# Side-chain changes in a minibinder for a Streptomyces WXG100 protein

The target is a WXG100 family type VII secretion target from an unclassified Streptomyces, and the sequence may represent one domain of it: MADTSTAPKTAAQWAVALSELHSAIGKVKGYSHDISGYLVQIGNEFDRLGDNWRSPAAASAEPVAEWFTRSARDLRELLEDMIRRMQASYESYLDAETKNYHNAT

The starting design is a 90-residue minibinder with three helices: NDIEANSKKFKKALKAASSSDDDDEVIEEIAKTFRKVLKALDKIDKILSKQIKKLKKAVDEDEDADEEAYEKVESLEEVSEKLKKVIKGQ

Backbone model:
Amino acid sequence: MADTSTAPKTAAQWAVALSELHSAIGKVKGYSHDISGYLVQIGNEFDRLGDNWRSPAAASAEPVAEWFTRSARDLRELLEDMIRRMQASYESYLDAETKNYHNAT
Amino acid sequence: NDIEANSKKFKKALKAASSSDDDDEVIEEIAKTFRKVLKALDKIDKILSKQIKKLKKAVDEDEDADEEAYEKVESLEEVSEKLKKVIKGQ
């Protein structure tokens, strides 16, 4: 443990911030996984609406089902991009902490 | 909204971890991506709710609707409510 009168508090604050980044990424990944699963299930339910129910109401849902398919795909890409950016920033700061730890002694 | 809450926590932690006080461009790009996700989630929730309301009304008004038609609308509503709960964090 490289401990000076000033550096230990800065290192501790850095470690807490990195831990909080990692925790937030984990939670966002979990929510994104759940969201993606429900998007797939909703798409399946729209597909089922078209089976054996032939009415103006069922037909009127088809444009919304098509919009949902595209919107769900776009949302999954946004979620993936969001997580990718979060992970990249975390890894960048994690690498900076690793270098500082090795250099501090 | 759980995504919204954790995006705020992430932004705060990222600012605290920054070695440069002026590294705001990286923070803002991530925040912008969070806002896009939240906007898309809100739009999907709003349109699904409106369509499900229309479908429920149509099934009730359709004298020829059978139990399968009611079940399909209820199943769609049930999954859509699960999505809403994840979005709202409830």
């Amino acid at each position: 443990m490289a401990d000076t009168s000033t550096a230990p508090k800065t290192a501790a604050q850095w470690a807490v911030a990195l831990s909080e980044l990692h925790s937030a990424i984990g939670k966002v990944k979990g929510y994104s996984h759940d969201i993606s699963g429900y998007l797939v299930q909703i798409g399946n339910e729209f597909d089922r609406l078209g089976d054996n129910w032939r009415s103006p109401a069922a037909a009127s849902a088809e444009p919304v089902a098509e919009w949902f398919t595209r919107s769900a795909r776009d949302l999954r890409e946004l979620l993936e991009d969001m997580i990718r950016r979060m992970q990249a920033s975390y890894e960048s700061y994690l690498d900076a902490e690793t270098k500082n730890y090795h250099n501090a002694t | 909204n759980d995504i919204e809450a954790n995006s705020k926590k992430f932004k705060k932690a990222l600012k605290a971890a920054s070695s440069s006080d002026d590294d705001d461009e990286v923070i803002e790009e991530i925040a912008k991506t969070f806002r896009k996700v939240l906007k898309a989630l809100d739009k999907i929730d709003k349109i699904l709710s409106k369509q499900i309301k229309k479908l429920k009304k149509a099934v009730d008004e359709d004298e020829d609707a059978d139990e399968e038609a009611y079940e399909k609308v209820e199943s769609l509503e049930e999954v859509s409510e699960k999505l809403k709960k994840v979005i709202k964090g409830q």

The site is a long, largely nonpolar surface on the target's helices. Binder helix 1 lies against target Leu21, Tyr31 and Tyr93. Helix 2 runs from target Arg85 and Met82, past Leu75 and Trp67, to Trp53, and helix 3 returns along target Leu49, Glu45, Ile42 and Tyr38.

All structures and binding effects described here are computed predictions, not measurements. Each candidate is made from, and compared with, the best design so far, called the baseline. Changes are always made in the binder.

## The middle of helix 2 and the first loop

The first candidate has alanine in place of Val37, which rests against target Leu78, Leu79 and Met82. The change is predicted to impair binding severely. Ala37 only grazes target Leu75, Leu78 and Leu79, and binder Thr33 loses its hydrogen bond to target Arg85. Removing two methyl groups probably leaves this nonpolar patch underfilled.

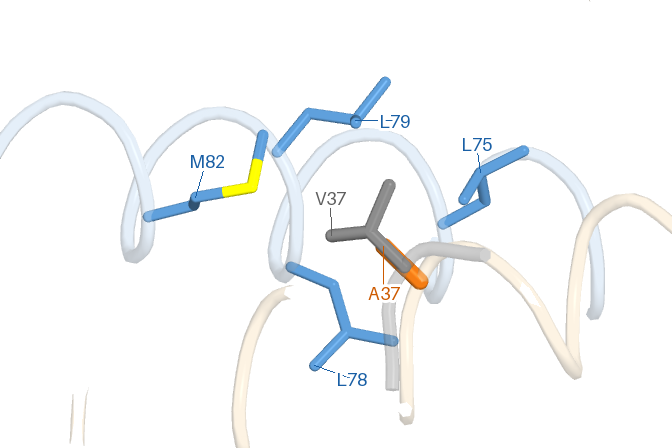
Alanine in place of Val37 near target Leu75, Leu78, Leu79 and Met82, with the old side chain gray, the new one orange and target residues blue. Dashes in these pictures mark polar contacts in a single prediction; the text goes by what most predictions agree on, which may be fewer bonds.

Next, glycine stands in place of Ser18, a loop residue in faint contact with target Tyr93. This candidate scores far below the baseline. Gly18 brushes target Lys9 and Tyr93, and the bond between binder Thr33 and target Arg85 is again missing. The local contacts hardly explain so large an effect, though glycine may loosen the loop leading into helix 2.

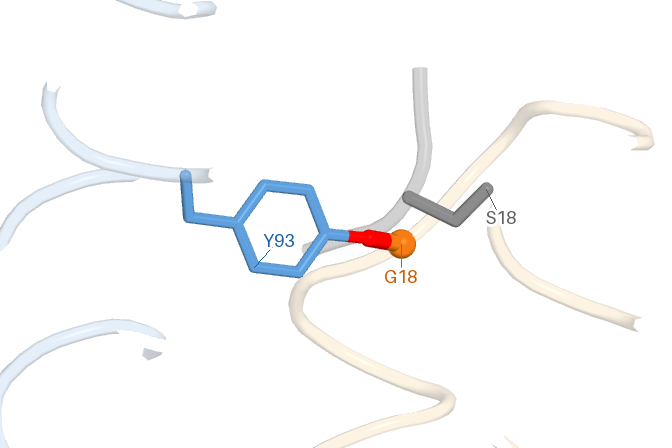
Glycine in place of Ser18, with target Tyr93.

Another candidate combines glutamate in place of Ser18, proline in place of Leu55 and glutamate in place of Ser80. The serines lightly touch target Tyr93 and Ile42, respectively, while Leu55 sits against target Trp53 and Ala61. The combination is predicted to bind worse. The binder adopts a different pose, in which neither glutamate holds a steady contact and Pro55 meets target Tyr93, at the opposite end of the site. Proline lacks a backbone NH and could disrupt helix 2, but its effect cannot be separated from those of the glutamates.

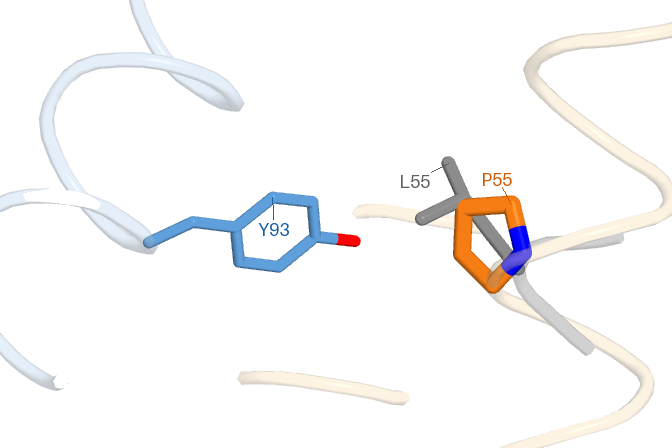
Proline in place of Leu55, with target Tyr93 and the old binder laid onto the new pose.

Serine in place of Val37 returns to the patch formed by target Leu78, Leu79 and Met82. It is predicted to be highly damaging. Like alanine, Ser37 merely skims target Leu75, Leu78 and Leu79, and binder Thr33 no longer bonds to target Arg85. A new contact between binder Phe34 and target Val28 does not compensate. Both small residues appear to lack the nonpolar bulk that valine supplies.

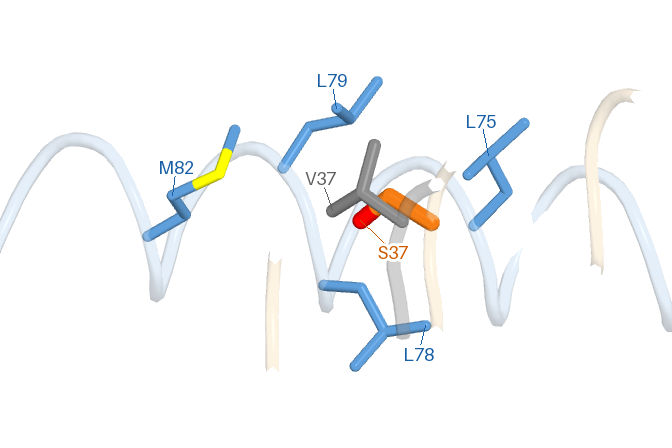
Serine in place of Val37, with target Leu75, Leu78, Leu79 and Met82.

## The patch around target Ile35 and Tyr38

On helix 3, asparagine is tried in place of Leu83, which nestles among target Ile35, Tyr38 and Ile42. The candidate scores below the baseline. Asn83 retains only Tyr38, although binder Val86 gains a contact with target Tyr31. Asparagine is close to leucine in size, but its polar amide is probably a poor partner for the two isoleucines.

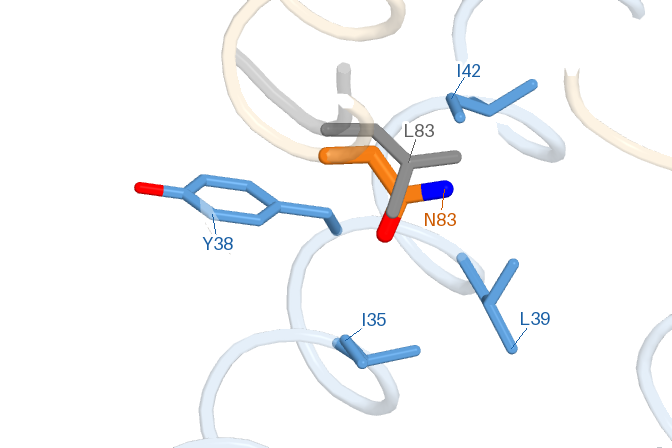
Asparagine in place of Leu83, with target Ile35, Tyr38, Leu39 and Ile42.

Valine in place of Leu83 presents a shorter nonpolar side chain to the same target residues. It is predicted to bind much worse. The complex cannot be modelled with confidence, so no new contacts can be assigned. Valine has less reach than leucine and is less favorable in a helix. Together, the two changes suggest that this position needs both length and nonpolar character.

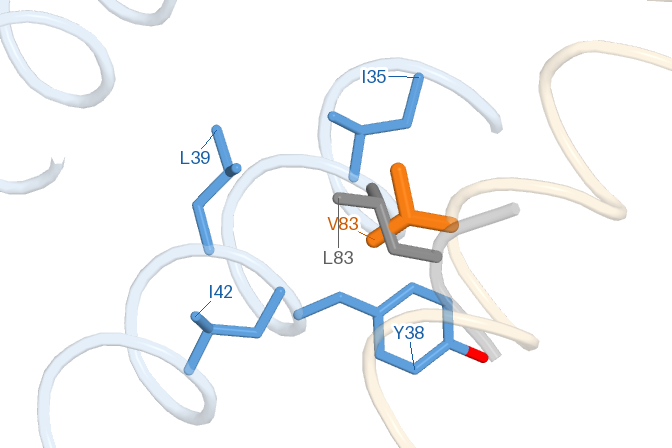
Valine in place of Leu83, with target Ile35, Tyr38, Leu39 and Ile42.

## Helix 2 from target Arg85 to Trp67

The next change puts arginine in place of Ile30, which leans on target Arg85. Predicted binding falls sharply, and no reliable arrangement of the two chains emerges. Repulsion between the arginines is a plausible cause, as is the loss of isoleucine's nonpolar surface, but the model cannot confirm either.

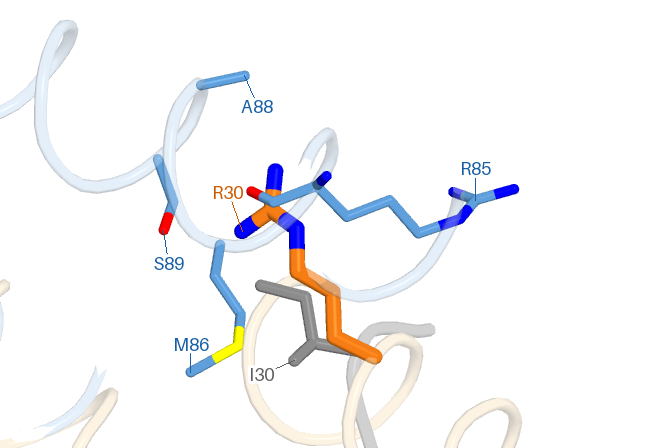
Arginine in place of Ile30, laid onto the earlier design's pose, with target Arg85, Met86, Ala88 and Ser89.

Three aromatic residues then enter together: tyrosine in place of Ile30, and tryptophan in place of both Ile44 and Ile47. In the baseline, Ile30 touches target Arg85, Ile44 touches Trp67, Phe68, Ser71 and Leu75, and Ile47 touches Trp67. The result scores far below the baseline.

Tyr30 shifts to target Met86. Trp44 gives up Trp67 but adds Leu39 and Ala72, and Trp47 spreads over Val64, Trp67 and Phe68. Meanwhile, binder Leu41 loses target Ile35. The rings may collectively hold helix 2 out of its close fit, although none can be blamed individually. Reaching more target residues does not guarantee a better prediction.

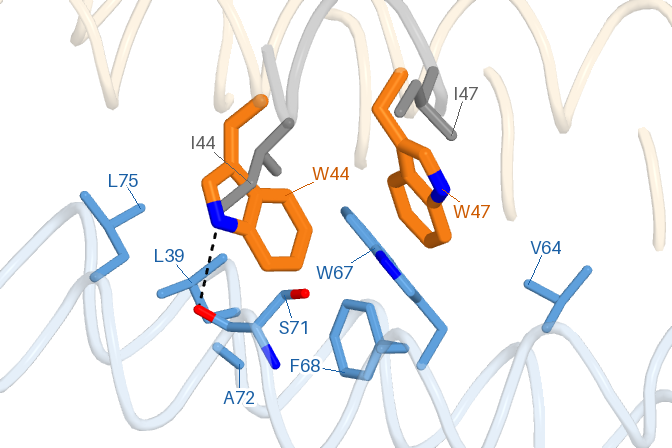
Tryptophan in place of Ile44 and Ile47, with target Leu39, Val64, Trp67, Phe68, Ser71, Ala72 and Leu75.

## The Glu45 edge and the Met82 patch

On helix 3, one candidate carries aspartate in place of Ala69, lysine in place of Ser75 and methionine in place of Leu76. Ala69 abuts target Trp53, Ser75 forms a hydrogen bond with target Glu45, and Leu76 lies against Glu45 and Phe46. The set is predicted to impair binding greatly.

Asp69 has no stable partner. Lys75 touches Glu45 without the hydrogen bond and brings its positive charge close to target Arg48, while Met76 keeps leucine's contacts and adds Leu49. Elsewhere, binder Val86 gains target Tyr31, but binder Ile44 and Leu83 lose target Phe68 and Ile42, respectively. Charge repulsion and weakened packing may both contribute.

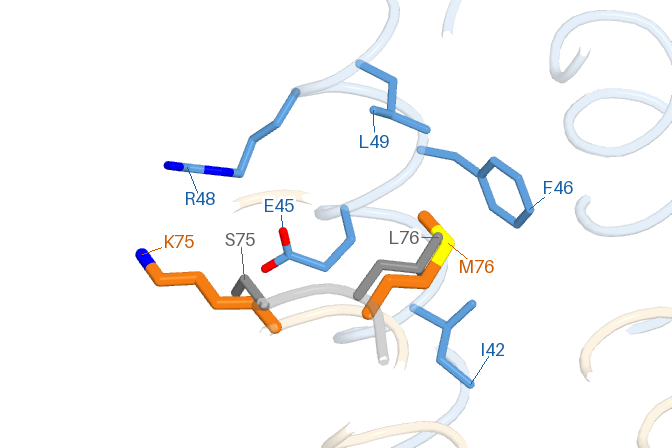
Methionine in place of Leu76 and lysine in place of Ser75, with target Ile42, Glu45, Phe46, Arg48 and Leu49.

The following candidate has isoleucine in place of Ala17, histidine in place of Ser18 and tryptophan in place of Val37. Ala17 contacts target Tyr93, Ser18 grazes it, and Val37 occupies the Leu78, Leu79 and Met82 patch. This combination is predicted to bind far worse.

Ile17 extends to target Trp14, Ala17 and Leu21, whereas His18 makes no lasting contact. Trp37 reaches target Ile35 and Leu75 but leaves Leu78, and the bond from binder Thr33 to target Arg85 is lost. That bond disappears with every change tried at position 37, which hints that valine's size sets the local spacing. Here, however, the other changes could also be responsible.

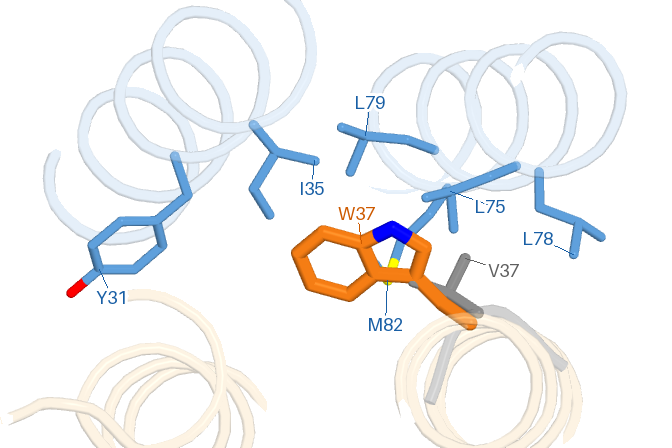
Tryptophan in place of Val37, with target Tyr31, Ile35, Leu75, Leu78, Leu79 and Met82.

Leucine in place of Val79 alters a helix 3 residue that meets target Tyr38, Gln41 and Ile42. The change is predicted to improve binding and is carried into the baseline. Leu79 keeps Gln41 and Ile42 and trades Tyr38 for Glu45. Binder Ile3, Leu83 and Ile87 gain target Met82, Leu39 and Ile35, respectively, while binder Leu48 loses target Ile42. Leucine's longer reach and preference for helices probably let helix 3 settle more snugly.

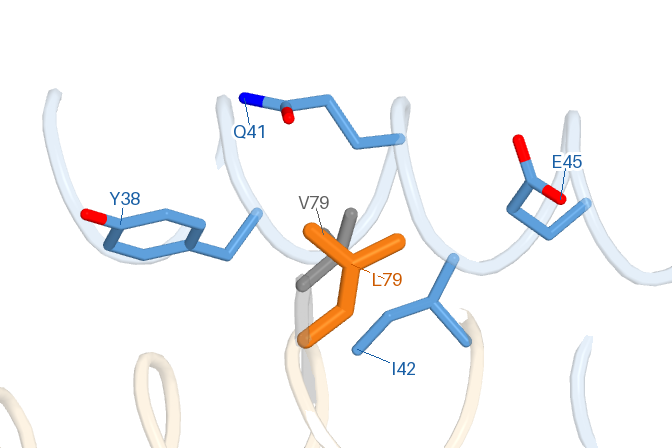
Leucine in place of Val79, with target Tyr38, Gln41, Ile42 and Glu45.

## The Phe68 patch and the ends of the site

With Leu79 retained, methionine is tried in place of Ile44, which faces target Trp67, Phe68, Ser71 and Leu75. It is predicted to be tolerated, with no clear gain, so isoleucine stays. Met44 preserves these contacts and adds Ala72. However, binder Leu79 and Ile87 lose target Glu45 and Ile35, and binder Lys72 approaches the like charge of target Arg48. The flexible side chain seems to fit, with small gains and losses balancing out.

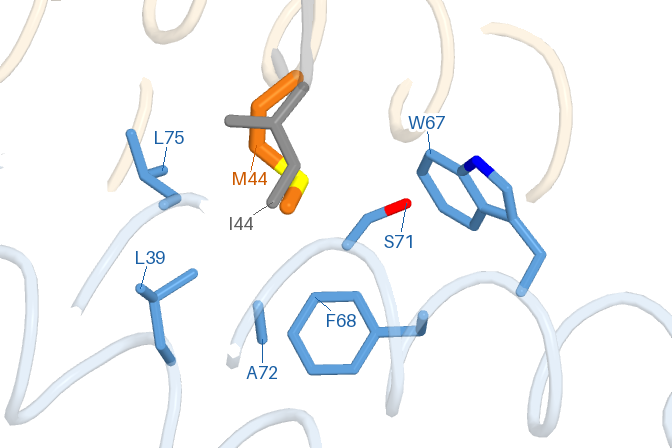
Methionine in place of Ile44, with target Leu39, Trp67, Phe68, Ser71, Ala72 and Leu75.

The next candidate brings together aspartate in place of Val26, serine in place of Lys72 and alanine in place of Val86. Val26 scarcely reaches target Ser89. Lys72 lies against target Arg48 and Leu49 and forms a hydrogen bond to the Arg48 backbone, while Val86 touches target Ile35 and Tyr38. The combination is predicted to be advantageous, and all three changes join the baseline.

Asp26 has no steady contact, Ser72 keeps only Leu49, and Ala86 keeps only Tyr38. Yet helix 2 gains contacts, with binder Leu48, Leu55 and Ala58 meeting target Ile42, Val64 and Trp53, respectively. Removing a positive charge beside Arg48 may help, and smaller side chains may allow a closer approach, but no candidate isolates these effects.

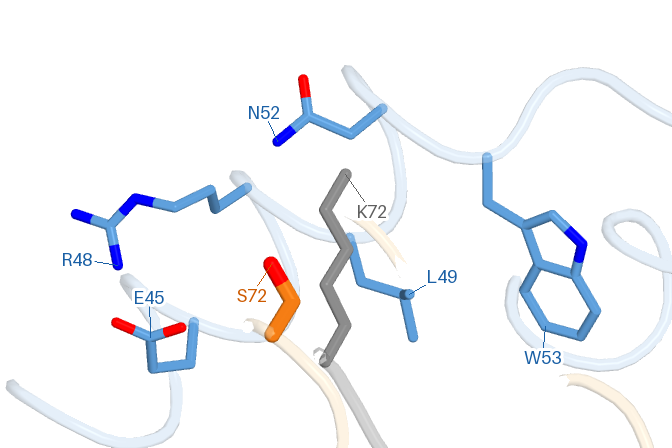
Serine in place of Lys72, with target Glu45, Arg48, Leu49, Asn52 and Trp53.

On this baseline, leucine in place of Ile44 revisits the contacts with target Trp67, Phe68, Ser71 and Leu75. The candidate scores about level with the baseline and is not kept. Leu44 holds Ser71 and Leu75 and exchanges the aromatic pair for Leu39. The position apparently accommodates more than one side-chain shape.

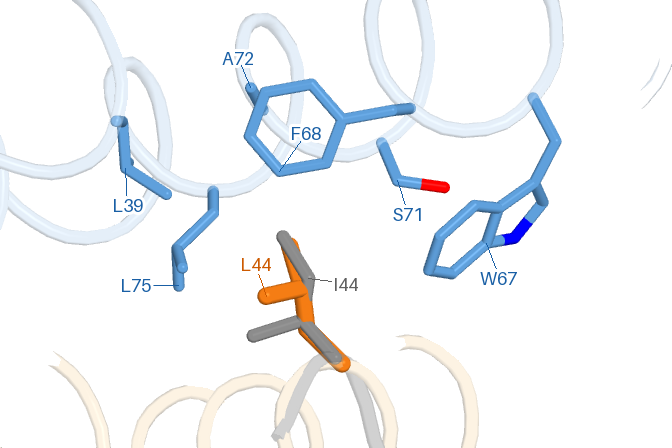
Leucine in place of Ile44, with target Leu39, Trp67, Phe68, Ser71, Ala72 and Leu75.

In helix 1, valine goes in place of Ala16, whose backbone forms a hydrogen bond with target Lys9. Predicted binding is essentially unchanged, and alanine remains. Val16 maintains the bond, which requires no particular side chain, and adds a contact with target Ala17. That peripheral contact seems to contribute little.

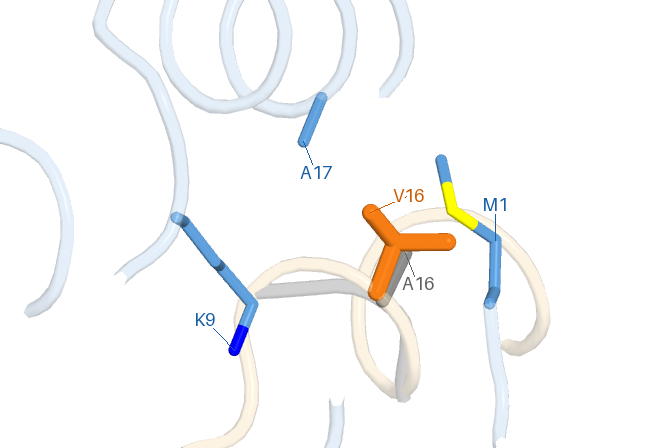
Valine in place of Ala16, with target Met1, Lys9 and Ala17.

A further candidate has glutamine in place of Leu14, serine in place of Ala40 and arginine in place of Ile44. Leu14 rests on target Leu21 and Tyr93, Ala40 skims target Leu75 and Leu78, and Ile44 contacts target Trp67, Phe68, Ser71 and Leu75. Together the changes are predicted to be neutral, and the baseline stands.

Gln14 keeps Tyr93 and forms a hydrogen bond with target Ser89, while Ser40 behaves much like alanine. Arg44 still lies along Ser71 and Leu75, bonds to the Ser71 backbone and makes a salt bridge with target Asp74. Binder Phe10 and Phe34 gain target Ser89 and Val28, and binder Leu48 loses target Ile42. New polar interactions plausibly offset the lost nonpolar packing.

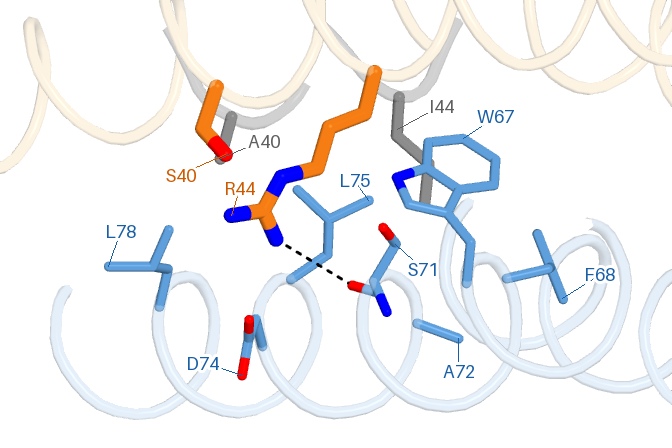
Arginine in place of Ile44 and serine in place of Ala40, with target Trp67, Phe68, Ser71, Ala72, Asp74, Leu75 and Leu78.

## The complete interface

The best design carries Asp26, Ser72, Leu79 and Ala86. It is predicted to bind far better than the starting design, and its interface is modelled with confidence.

Its sequence is: NDIEANSKKFKKALKAASSSDDDDEDIEEIAKTFRKVLKALDKIDKILSKQIKKLKKAVDEDEDADEEAYESVESLEELSEKLKKAIKGQ

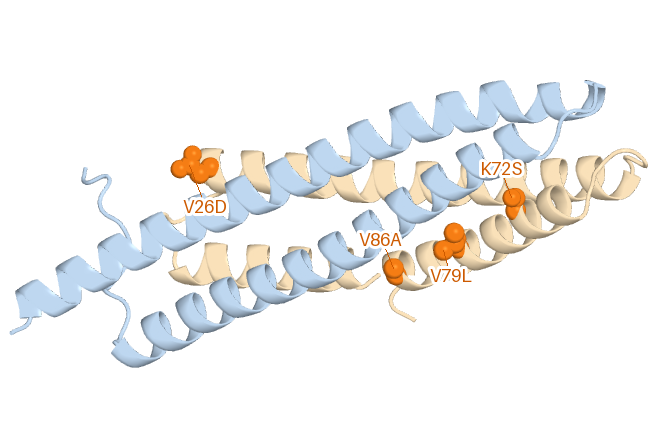
The final complex, with the target pale blue, the binder pale orange and side chains that differ from the start shown as orange spheres.

The predictions favor medium-sized nonpolar side chains along the center of this site. Binder position 37 suits valine against target Leu78 and Met82, with binder Thr33 bonded to target Arg85 nearby. Position 83 suits leucine among target Ile35, Tyr38, Leu39 and Ile42, and position 79 prefers leucine to valine. Isoleucine at 30 and serine at 18 are worth preserving. Binder Phe10, Phe34, Leu41, Leu48 and Leu76 also supply nonpolar contacts, though none is tested alone.

Position 44 is more permissive, accepting isoleucine, leucine or methionine, and also arginine within a combination that gives it a salt bridge to target Asp74. Position 16 accepts alanine or valine. Small residues at 72 and 86 are favored as a set with Asp26.

The predictions argue against shrinking Val37, making Leu83 shorter or polar, and putting glycine at 18 or arginine beside target Arg85. With less certainty, because the changes come in groups, they also disfavor proline within helix 2, bulky aromatics added along that helix, and extra positive charge near target Arg48.